User: My starting design is a 78-residue minibinder against the ATP-cone domain of the transcriptional repressor NrdR from Syntrophotalea carbinolica.

Target: PLIIKKDARRQPFDRKKVIGGIQRACEKRPVSIATIEKIVDTLERQLQESGEREIESKIIGQAVMDALHDLDQVAYVRFASVYRQFKDINE

Starting design: GLEEKVEKILEIFDPDSREFLRKKLKKLSKDQLEEFVKKFKKHKEKEEKKEGISAEDIIYELIHFIIDFLEEKGVGYQ

The predicted pose of the binder on its target:
């Protein structure tokens, strides 16, 4: 699906950028790359199953934050602080 | 005061993160909290002077600093 950015531009979902953002938030945390990839796999599957052609980036960011909140509170704080202030998730 | 300085530091971060960090910082003694504020200020100034650093990079480094400080003082995050 296409991701609607904060500036209203549309871009394809970019798995590598989402993984990269989560990896950065998990730096020096006991979170494996396999776990991060599983989070993103689940997200991609949910987006495909939704049938939506266009999805707002904030929905993807919130889904990532929800996953991190359950997984590692430090990674969550790092991701939420940066994501809400400076980035769309698909950057 | 000391509490006001801590609150100014927390304003850098998003509201959920502020509450998480505030609860942990409250576990520090007064002396430890004074040390935190002083060291945080120096660290932030050092990071802000780095060439090529983005605002995003600064926030990641500042959160990392706070977590490291808390762990050094024996304050967990649960």
């Amino acid at each position: 699906p296409l991701i609607i950015k904060k500036d209203a531009r549309r871009q394809p979902f970019d798995r590598k950028k989402v993984i990269g953002g989560i990896q950065r938030a998990c730096e020096k945390r006991p979170v494996s790359i396999a776990t991060i990839e599983k989070i993103v796999d689940t997200l991609e599957r949910q987006l495909q199953e939704s049938g939506e052609r266009e999805i707002e980036s904030k929905i993807i960011g919130q889904a990532v934050m929800d996953a991190l909140h359950d997984l590692d509170q430090v990674a969550y704080v790092r991701f939420a602080s940066v994501y809400r202030q400076f980035k769309d998730i698909n950057e | 005061g000391l509490e006001e300085k801590v609150e100014k530091i927390l304003e850098i971060f998003d509201p959920d993160s502020r509450e998480f960090l505030r609860k942990k910082l409250k576990k520090l003694s007064k002396d430890q909290l004074e040390e935190f504020v002083k060291k945080f200020k120096k660290h932030k100034e050092k990071e802000e002077k780095k060439e090529g650093i983005s605002a995003e990079d600064i926030i990641y480094e500042l959160i990392h600093f706070i977590i490291d400080f808390l762990e050094e003082k024996g304050v967990g995050y649960q």

How does it sit on the target?

Model: The predictions give it no reliable placement, so its contacts are unknown. All structures and outcomes here are computed, and none is measured. Each candidate is built on and compared with the reference, the best design so far, beginning with this one.

User: Will isoleucine in place of Ser17, in the binder's second helix, let it engage the target more strongly?

Model: No, about as strongly, by prediction. The binder still has no settled position, and the swap is dropped.

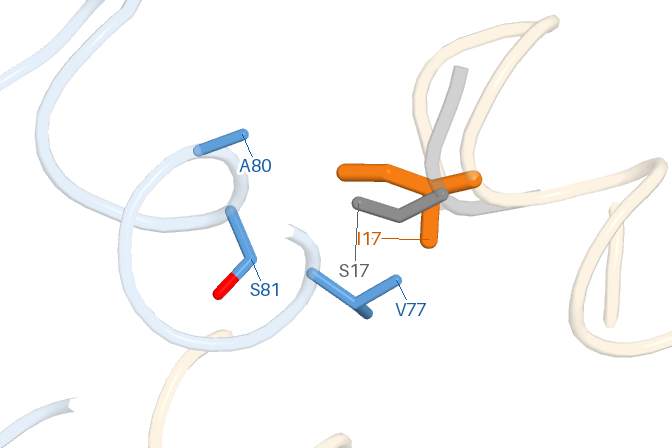
Isoleucine in place of Ser17 near target Val77, Ala80 and Ser81, with the old side chain gray, the new one orange and target residues blue. Only one of the repeated predictions is pictured each time, with dashes for its possible hydrogen bonds; only those that persist from model to model count as bonds in the text.

User: How does tryptophan in place of Asp14, in the loop after the binder's first helix, fare against the reference?

Model: It is predicted to fare worse. The loop may have little room for a large ring, but neither design has dependable contacts to show that.

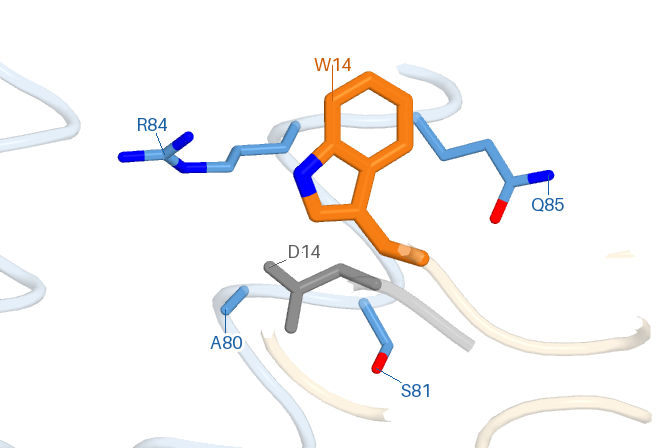
Tryptophan in place of Asp14, with target Ala80, Ser81, Arg84 and Gln85.

User: Do alanine in place of Ile59 and leucine in place of Tyr60, in the binder's fourth helix, weaken or strengthen the association?

Model: They weaken the predicted association. Both side chains shrink, which could cost packing, though the placement remains too uncertain to tell.

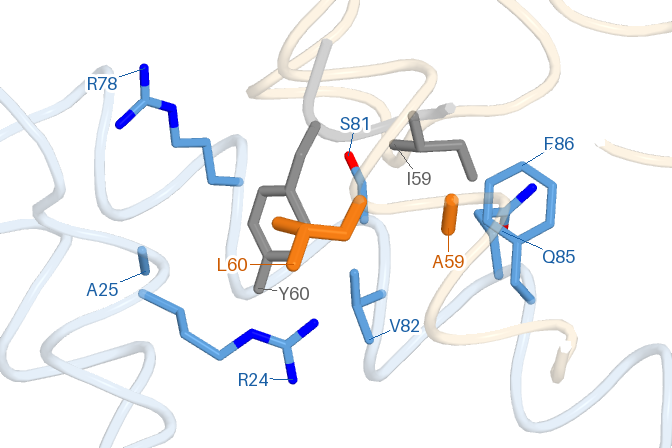
Alanine in place of Ile59 and leucine in place of Tyr60, with target Arg24, Ser81, Val82 and Phe86.

User: How's binding affected by serine in place of Ile12, in the binder's first helix, with leucine in place of Tyr77, in its tail?

Model: Predicted binding hardly changes, and no clear placement emerges. The starting design remains the reference.

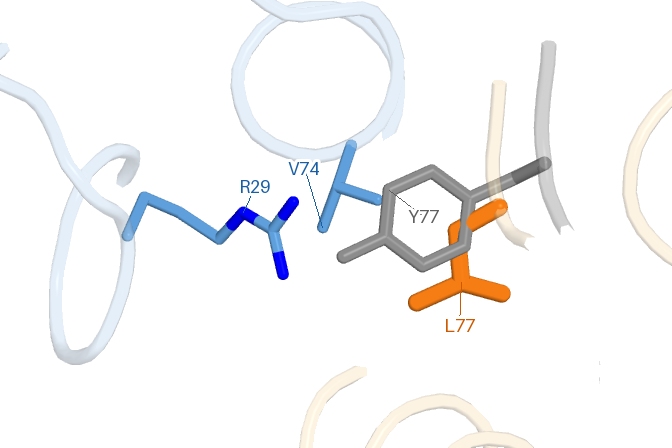
Leucine in place of Tyr77, with target Arg29 and Val74.

User: Would glycine in place of the binder's Asp14 make it bind any differently?

Model: Yes, it is predicted to bind more strongly. The binder now takes a defined position, with its Gly14 grazing target Ser81. Glycine has no side chain and allows unusual backbone angles, so it probably lets the loop approach where aspartate or tryptophan cannot. This candidate becomes the reference.

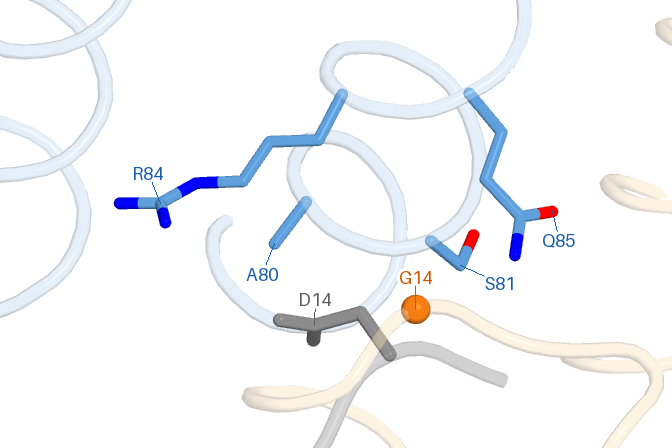
Glycine in place of Asp14, with target Ala80, Ser81, Arg84 and Gln85.

User: Is it a worse binder with alanine in place of Ser17?

Model: In the reference, Ser17 rests against target Ser81 and hydrogen-bonds to the backbone of target Val77 and Ser81. With alanine, predicted binding is about the same. The placement becomes uncertain again, perhaps because the hydroxyl helps to fix it, and the reference stands.

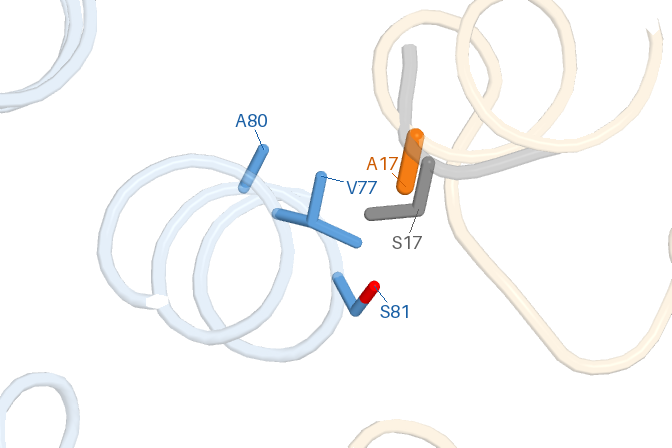
Alanine in place of Ser17, with target Val77, Ala80 and Ser81.

User: Will alanine in place of Ser17 together with phenylalanine in place of Tyr77 let the binder engage more strongly?

Model: Ser17 has those same contacts, and Tyr77 lies against target Val74. Yes, the pair is predicted to engage far more strongly. Ala17 nestles against target Ala80 and Ser81, and Phe77 against target Gln73 and Val74. The backbones of binder Glu11 and Gly14 gain hydrogen bonds to target Gln85 and Ser81 respectively, and binder Asp16 meets target Met65, although the fourth helix loses some packing.

Since Ala17 alone brings no gain, Phe77 seems to matter, by itself or in concert with it. A ring without a hydroxyl may better suit the nonpolar target Val74. Both swaps carry forward.

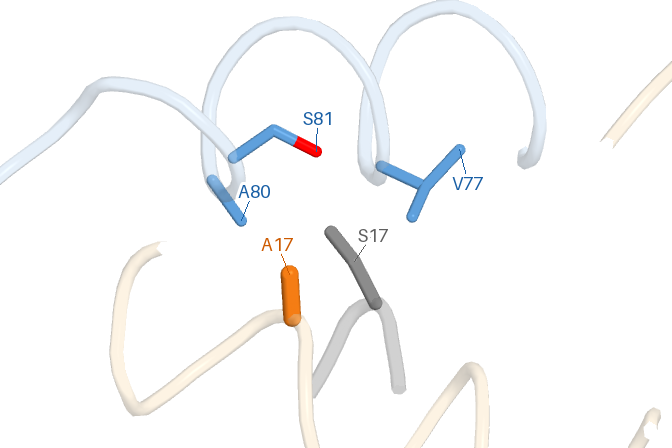
Alanine in place of Ser17, beside target Val77, Ala80 and Ser81.

User: How does the binder fare with glutamates in place of Ala55 and His64, in its fourth helix?

Model: Ala55 touches target Phe86, while His64 has no lasting partner. The candidate fares slightly better in the predictions. Glu55 keeps the Phe86 contact and Glu64 forms a salt bridge with target Arg78. That charge pairing may explain the small gain, though neither swap is tested alone. Both join the reference.

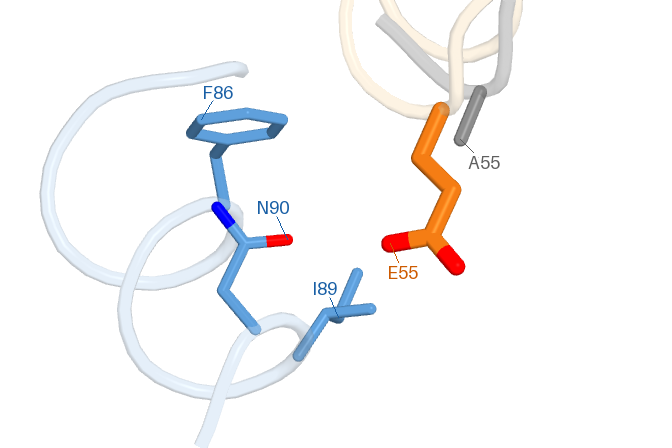
Glutamate in place of Ala55, with target Phe86, Ile89 and Asn90.

User: Does lysine in place of Glu11, in the binder's first helix, weaken or strengthen the association?

Model: Glu11 hydrogen-bonds to target Gln85 through its backbone. The swap is predicted to do neither, and is not kept. Lys11 makes the same bond, which probably explains why reversing the side chain's charge matters so little.

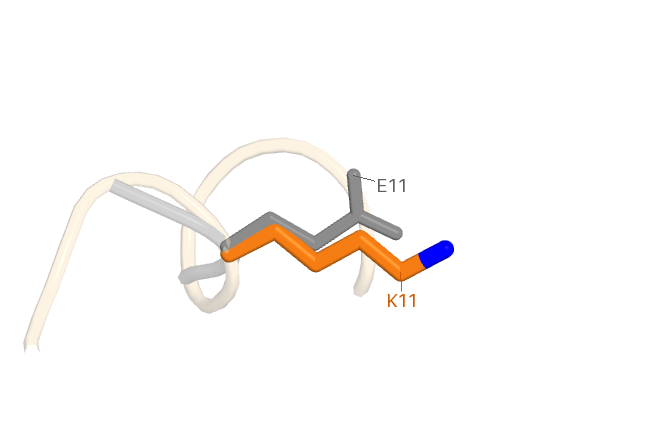
Lysine in place of Glu11, with no target residue near enough to be drawn.

User: How's binding affected by glutamine in place of the binder's Phe13 and tyrosine in place of its Phe20?

Model: Phe13, in the loop, leans on target Ser81, and Phe20, in the second helix, covers target Gln73, Tyr76 and Val77. Predicted binding suffers greatly. Gln13 hydrogen-bonds to Ser81, and Tyr20 keeps the ring's contacts while adding a hydrogen bond to Gln73, but binder Gln78 loses its backbone bonds to that same residue. The new polar groups may not repay the cost of shedding water, and either swap could be responsible.

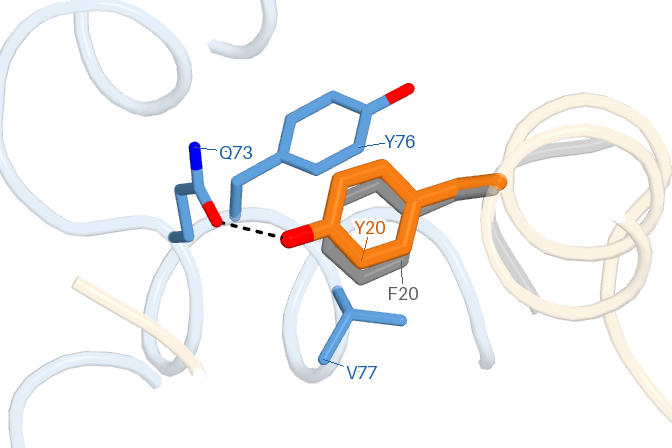
Tyrosine in place of Phe20, with target Gln73, Tyr76 and Val77.

User: Would glutamate in place of Asp57 and threonine in place of Ile63, in the fourth helix, leave the binder binding any differently?

Model: Asp57 forms a salt bridge with target Arg24, and Ile63 sits against target Val77, Arg78 and Ser81. No, predicted binding is essentially the same. Glu57 keeps the bridge, and Thr63 keeps those neighbours and hydrogen-bonds to Ser81. Preserving the charge and the branched shape seems sufficient. The reference stays.

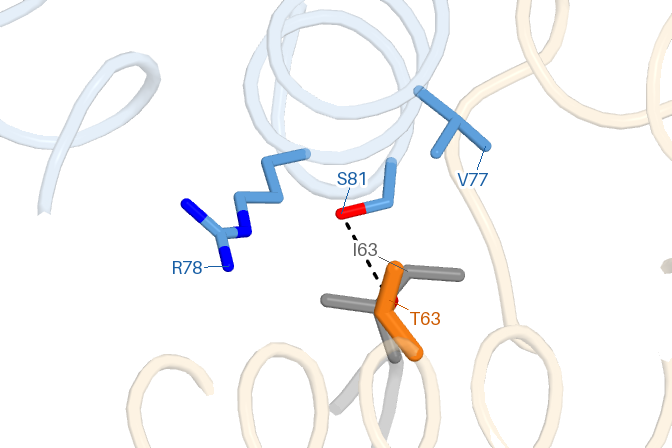
Threonine in place of Ile63, with target Val77, Arg78 and Ser81.

User: Is it a worse binder with glutamates in place of both Asp57 and Ile67?

Model: Asp57 pairs with target Arg24, and Ile67, further along the helix, presses on target Val74 and Val77. Yes, it is predicted to bind far worse. Glu57 keeps its bridge, while Glu67 still touches Val74 but leaves Val77 and pairs with target Arg78. Because Glu57 is tolerated in the previous candidate, the likelier cause is Glu67, which puts a charge against nonpolar valines.

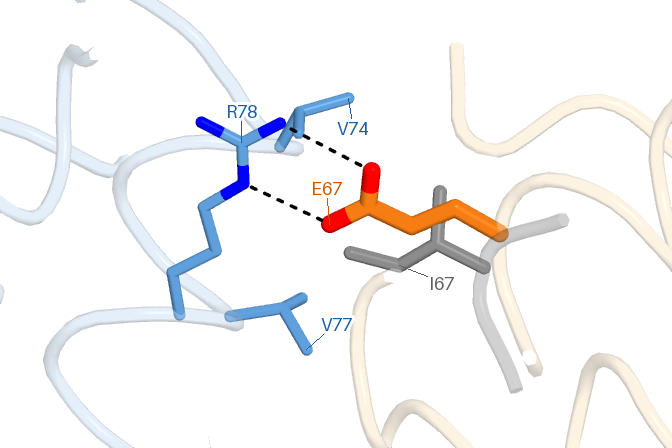
Glutamate in place of Ile67, with target Val74, Val77 and Arg78.

User: Will serine in place of Tyr60 and asparagine in place of Ile63 let the binder engage more strongly?

Model: Tyr60 lies against target Arg24 and Val82, and Ile63 against target Val77, Arg78 and Ser81. No, it is expected to engage about as strongly, so neither is kept. Ser60 only brushes Val82, Asn63 retains just Ser81, and binder Glu56 and Asp57 lose their bridges to target Arg24. The contacts don't explain why these losses cost so little.

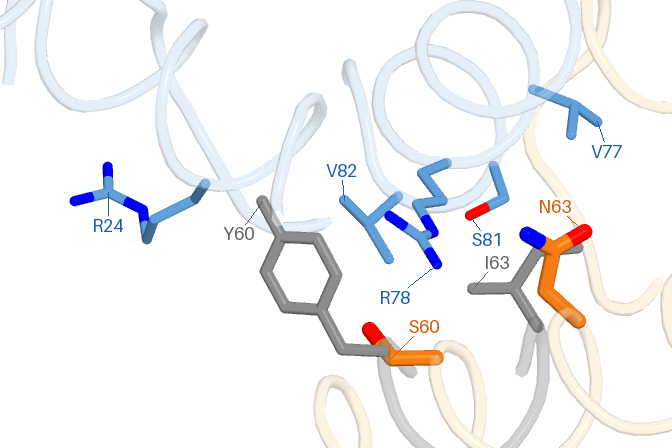
Serine in place of Tyr60 and asparagine in place of Ile63, with target Arg24, Val77, Arg78, Ser81 and Val82.

User: How does the binder fare with asparagine in place of Arg18 and phenylalanine in place of Glu56?

Model: Arg18, in the second helix, just reaches target Gln85, and Glu56, in the fourth, pairs with target Arg24. The candidate is predicted to fare worse. Asn18 has no stable contact, and Phe56 lies on target Arg24 and Val82. Binder Asp57 also loses its bridge, and binder Gly14 its bond to target Ser81. The ring may be a poor substitute for an acid beside arginine, or the disturbed loop may be the cost.

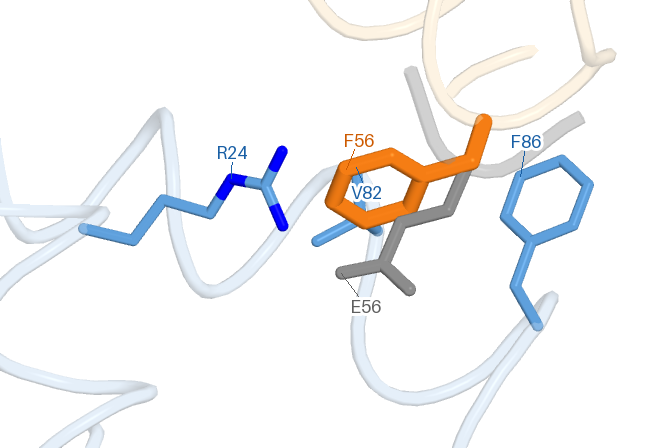
Phenylalanine in place of Glu56, with target Arg24, Val82 and Phe86.

User: Do phenylalanine in place of Asp16 and tyrosine in place of Arg18, both in the binder's second helix, weaken or strengthen the association?

Model: Asp16 touches target Met65, and Arg18 skims target Gln85. The swaps weaken the modelled association. Phe16 reaches target Met65 and Phe86, while Tyr18 finds no regular partner. Other contacts form, but binder Glu11 and Gly14 lose their backbone bonds and binder Ala17 leaves target Ala80, suggesting that the rings shift this close-fitting stretch.

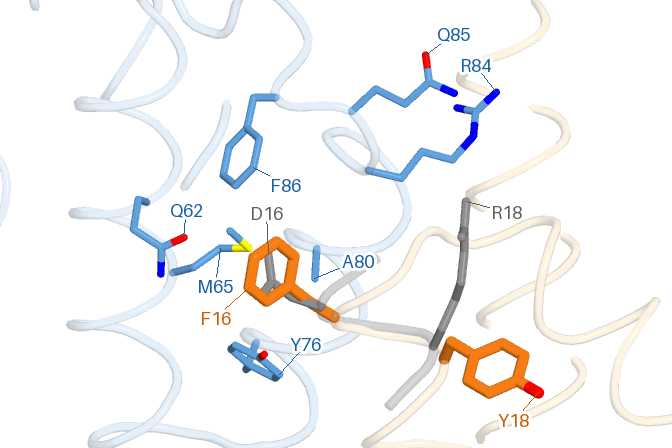
Phenylalanine in place of Asp16 and tyrosine in place of Arg18, with target Met65, Ala80, Gln85 and Phe86.

User: How's binding affected by threonine in place of the binder's Lys24 and tryptophan in place of its Ile59?

Model: Lys24, in the second helix, lightly touches target Gln73, and Ile59 fits among target Ser81, Val82 and Phe86. Predicted binding falls sharply. Thr24 makes no lasting contact, Trp59 lies against target Val82 and Gln85, and binder Leu21 and Ile67 both come off target Val77. Tryptophan may be too large and wedge the surfaces apart, though Thr24 could contribute.

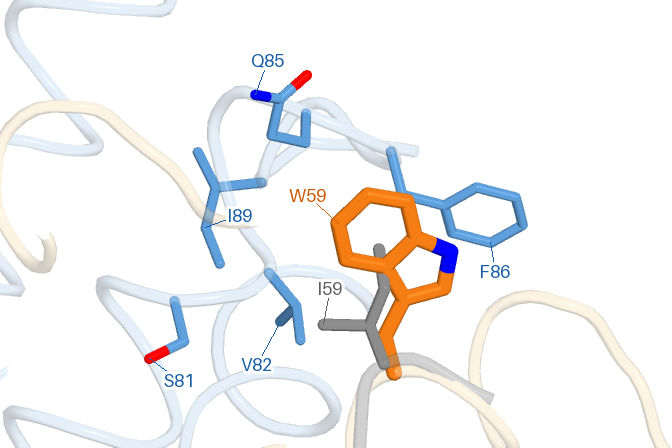
Tryptophan in place of Ile59, with target Ser81, Val82, Gln85 and Phe86.

User: Would lysine in place of Gly76, in the binder's tail, make it bind any differently?

Model: Gly76 has no consistent contact with the target. Yes, the candidate is predicted to bind slightly more strongly, and it becomes the reference. Lys76 only grazes target Gln73, so the contacts offer little explanation.

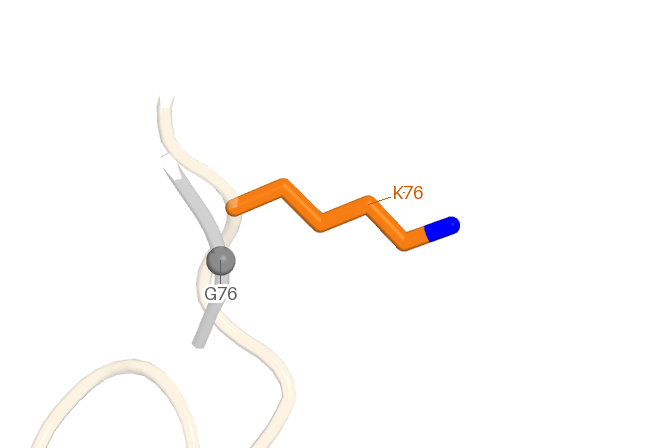
Lysine in place of Gly76, with no target residue close enough to appear.

User: Is it a worse binder with lysine in place of Glu56 and alanine in place of Ile63?

Model: Glu56 now bridges to target Arg24 and Lys87, and Ile63 contacts target Val77, Arg78 and Ser81. Yes, it is predicted to bind worse. Lys56 rests on target Val82 without either bridge, and Ala63 scarcely reaches Ser81. A positive charge near two basic residues is plausibly unfavorable, and the lost packing may add to that.

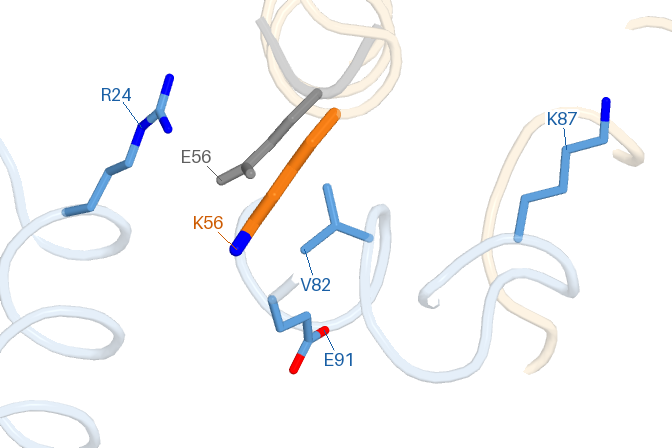
Lysine in place of Glu56, with target Arg24, Val82, Lys87 and Glu91.

User: Will threonine in place of Ile12 and glutamate in place of Tyr60 let the binder engage more strongly?

Model: Ile12 brushes target Gln85 and Phe86, and Tyr60 lies against target Arg24 and Val82. No, less strongly, by prediction. Thr12 just touches Phe86. Glu60 trades the ring's packing for a bridge to Arg24 as binder Glu56 loses its own, and binder Glu11 and Phe13 lose contacts too. Another acid may merely compete for the same arginine, though the two swaps cannot be separated.

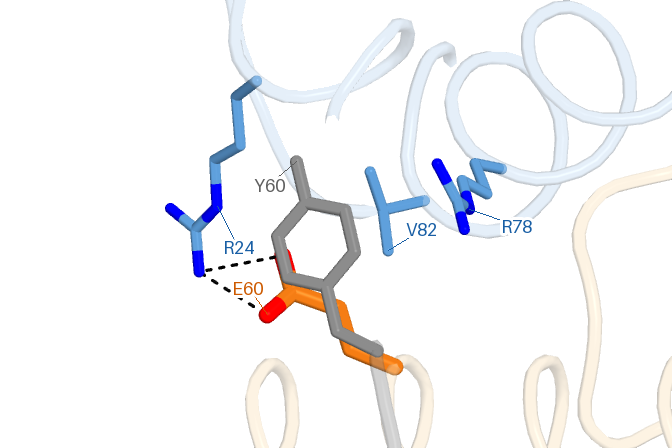
Glutamate in place of Tyr60, with target Arg24, Arg78 and Val82.

User: Which design is best overall?

Model: The one carrying Gly14, Ala17, Glu55, Glu64, Lys76 and Phe77. It is predicted to bind far better than the start, with a confidently modelled interface.

Final design: GLEEKVEKILEIFGPDAREFLRKKLKKLSKDQLEEFVKKFKKHKEKEEKKEGISEEDIIYELIEFIIDFLEEKGVKFQ

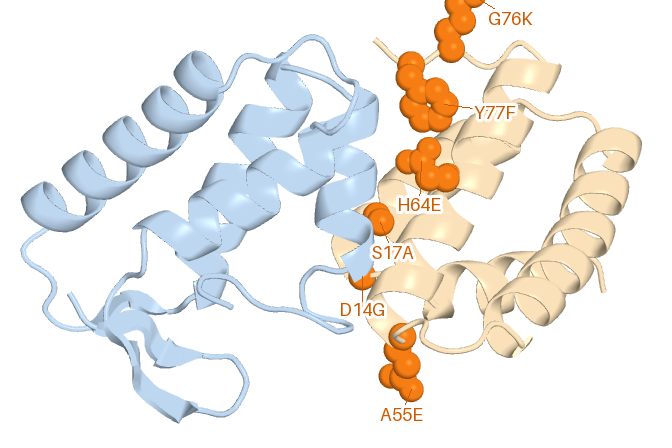
The whole final complex, with the target pale blue, the binder pale orange and side chains that differ from the start as orange spheres.

User: What does this target want from a binder?

Model: The predictions favor nonpolar cover for the target's helical surface from Gln73 to Val82 and for nearby Phe86. Binder Phe20, Leu21, Ile67 and Phe77 gather around target Val74 and Val77, while binder Phe13 meets target Ser81 and binder Ile59 fits against target Val82 and Phe86. They also favor small residues near target Ala80 and Ser81: glycine at binder position 14, where the two backbones hydrogen-bond, and alanine at 17 when paired with Phe77.

Around that core they favor acids, with binder Glu56 facing target Arg24 and Lys87, binder Asp57 facing Arg24, and binder Glu64 facing target Arg78, although the Arg24 bridges are not always needed. Binder position 11 tolerates a charge reversal, and 60 and 63 accept some smaller, neutral polar residues.

The warnings come mostly from paired swaps, so individual blame is tentative. On the binder, the predictions favor avoiding large rings at 14, 16, 18 and 59, added polarity at 13 and 20, an acid at 60 or 67, and loss of the acid at 56. A new hydrogen bond or salt bridge does not reliably make up for disturbing the close nonpolar fit.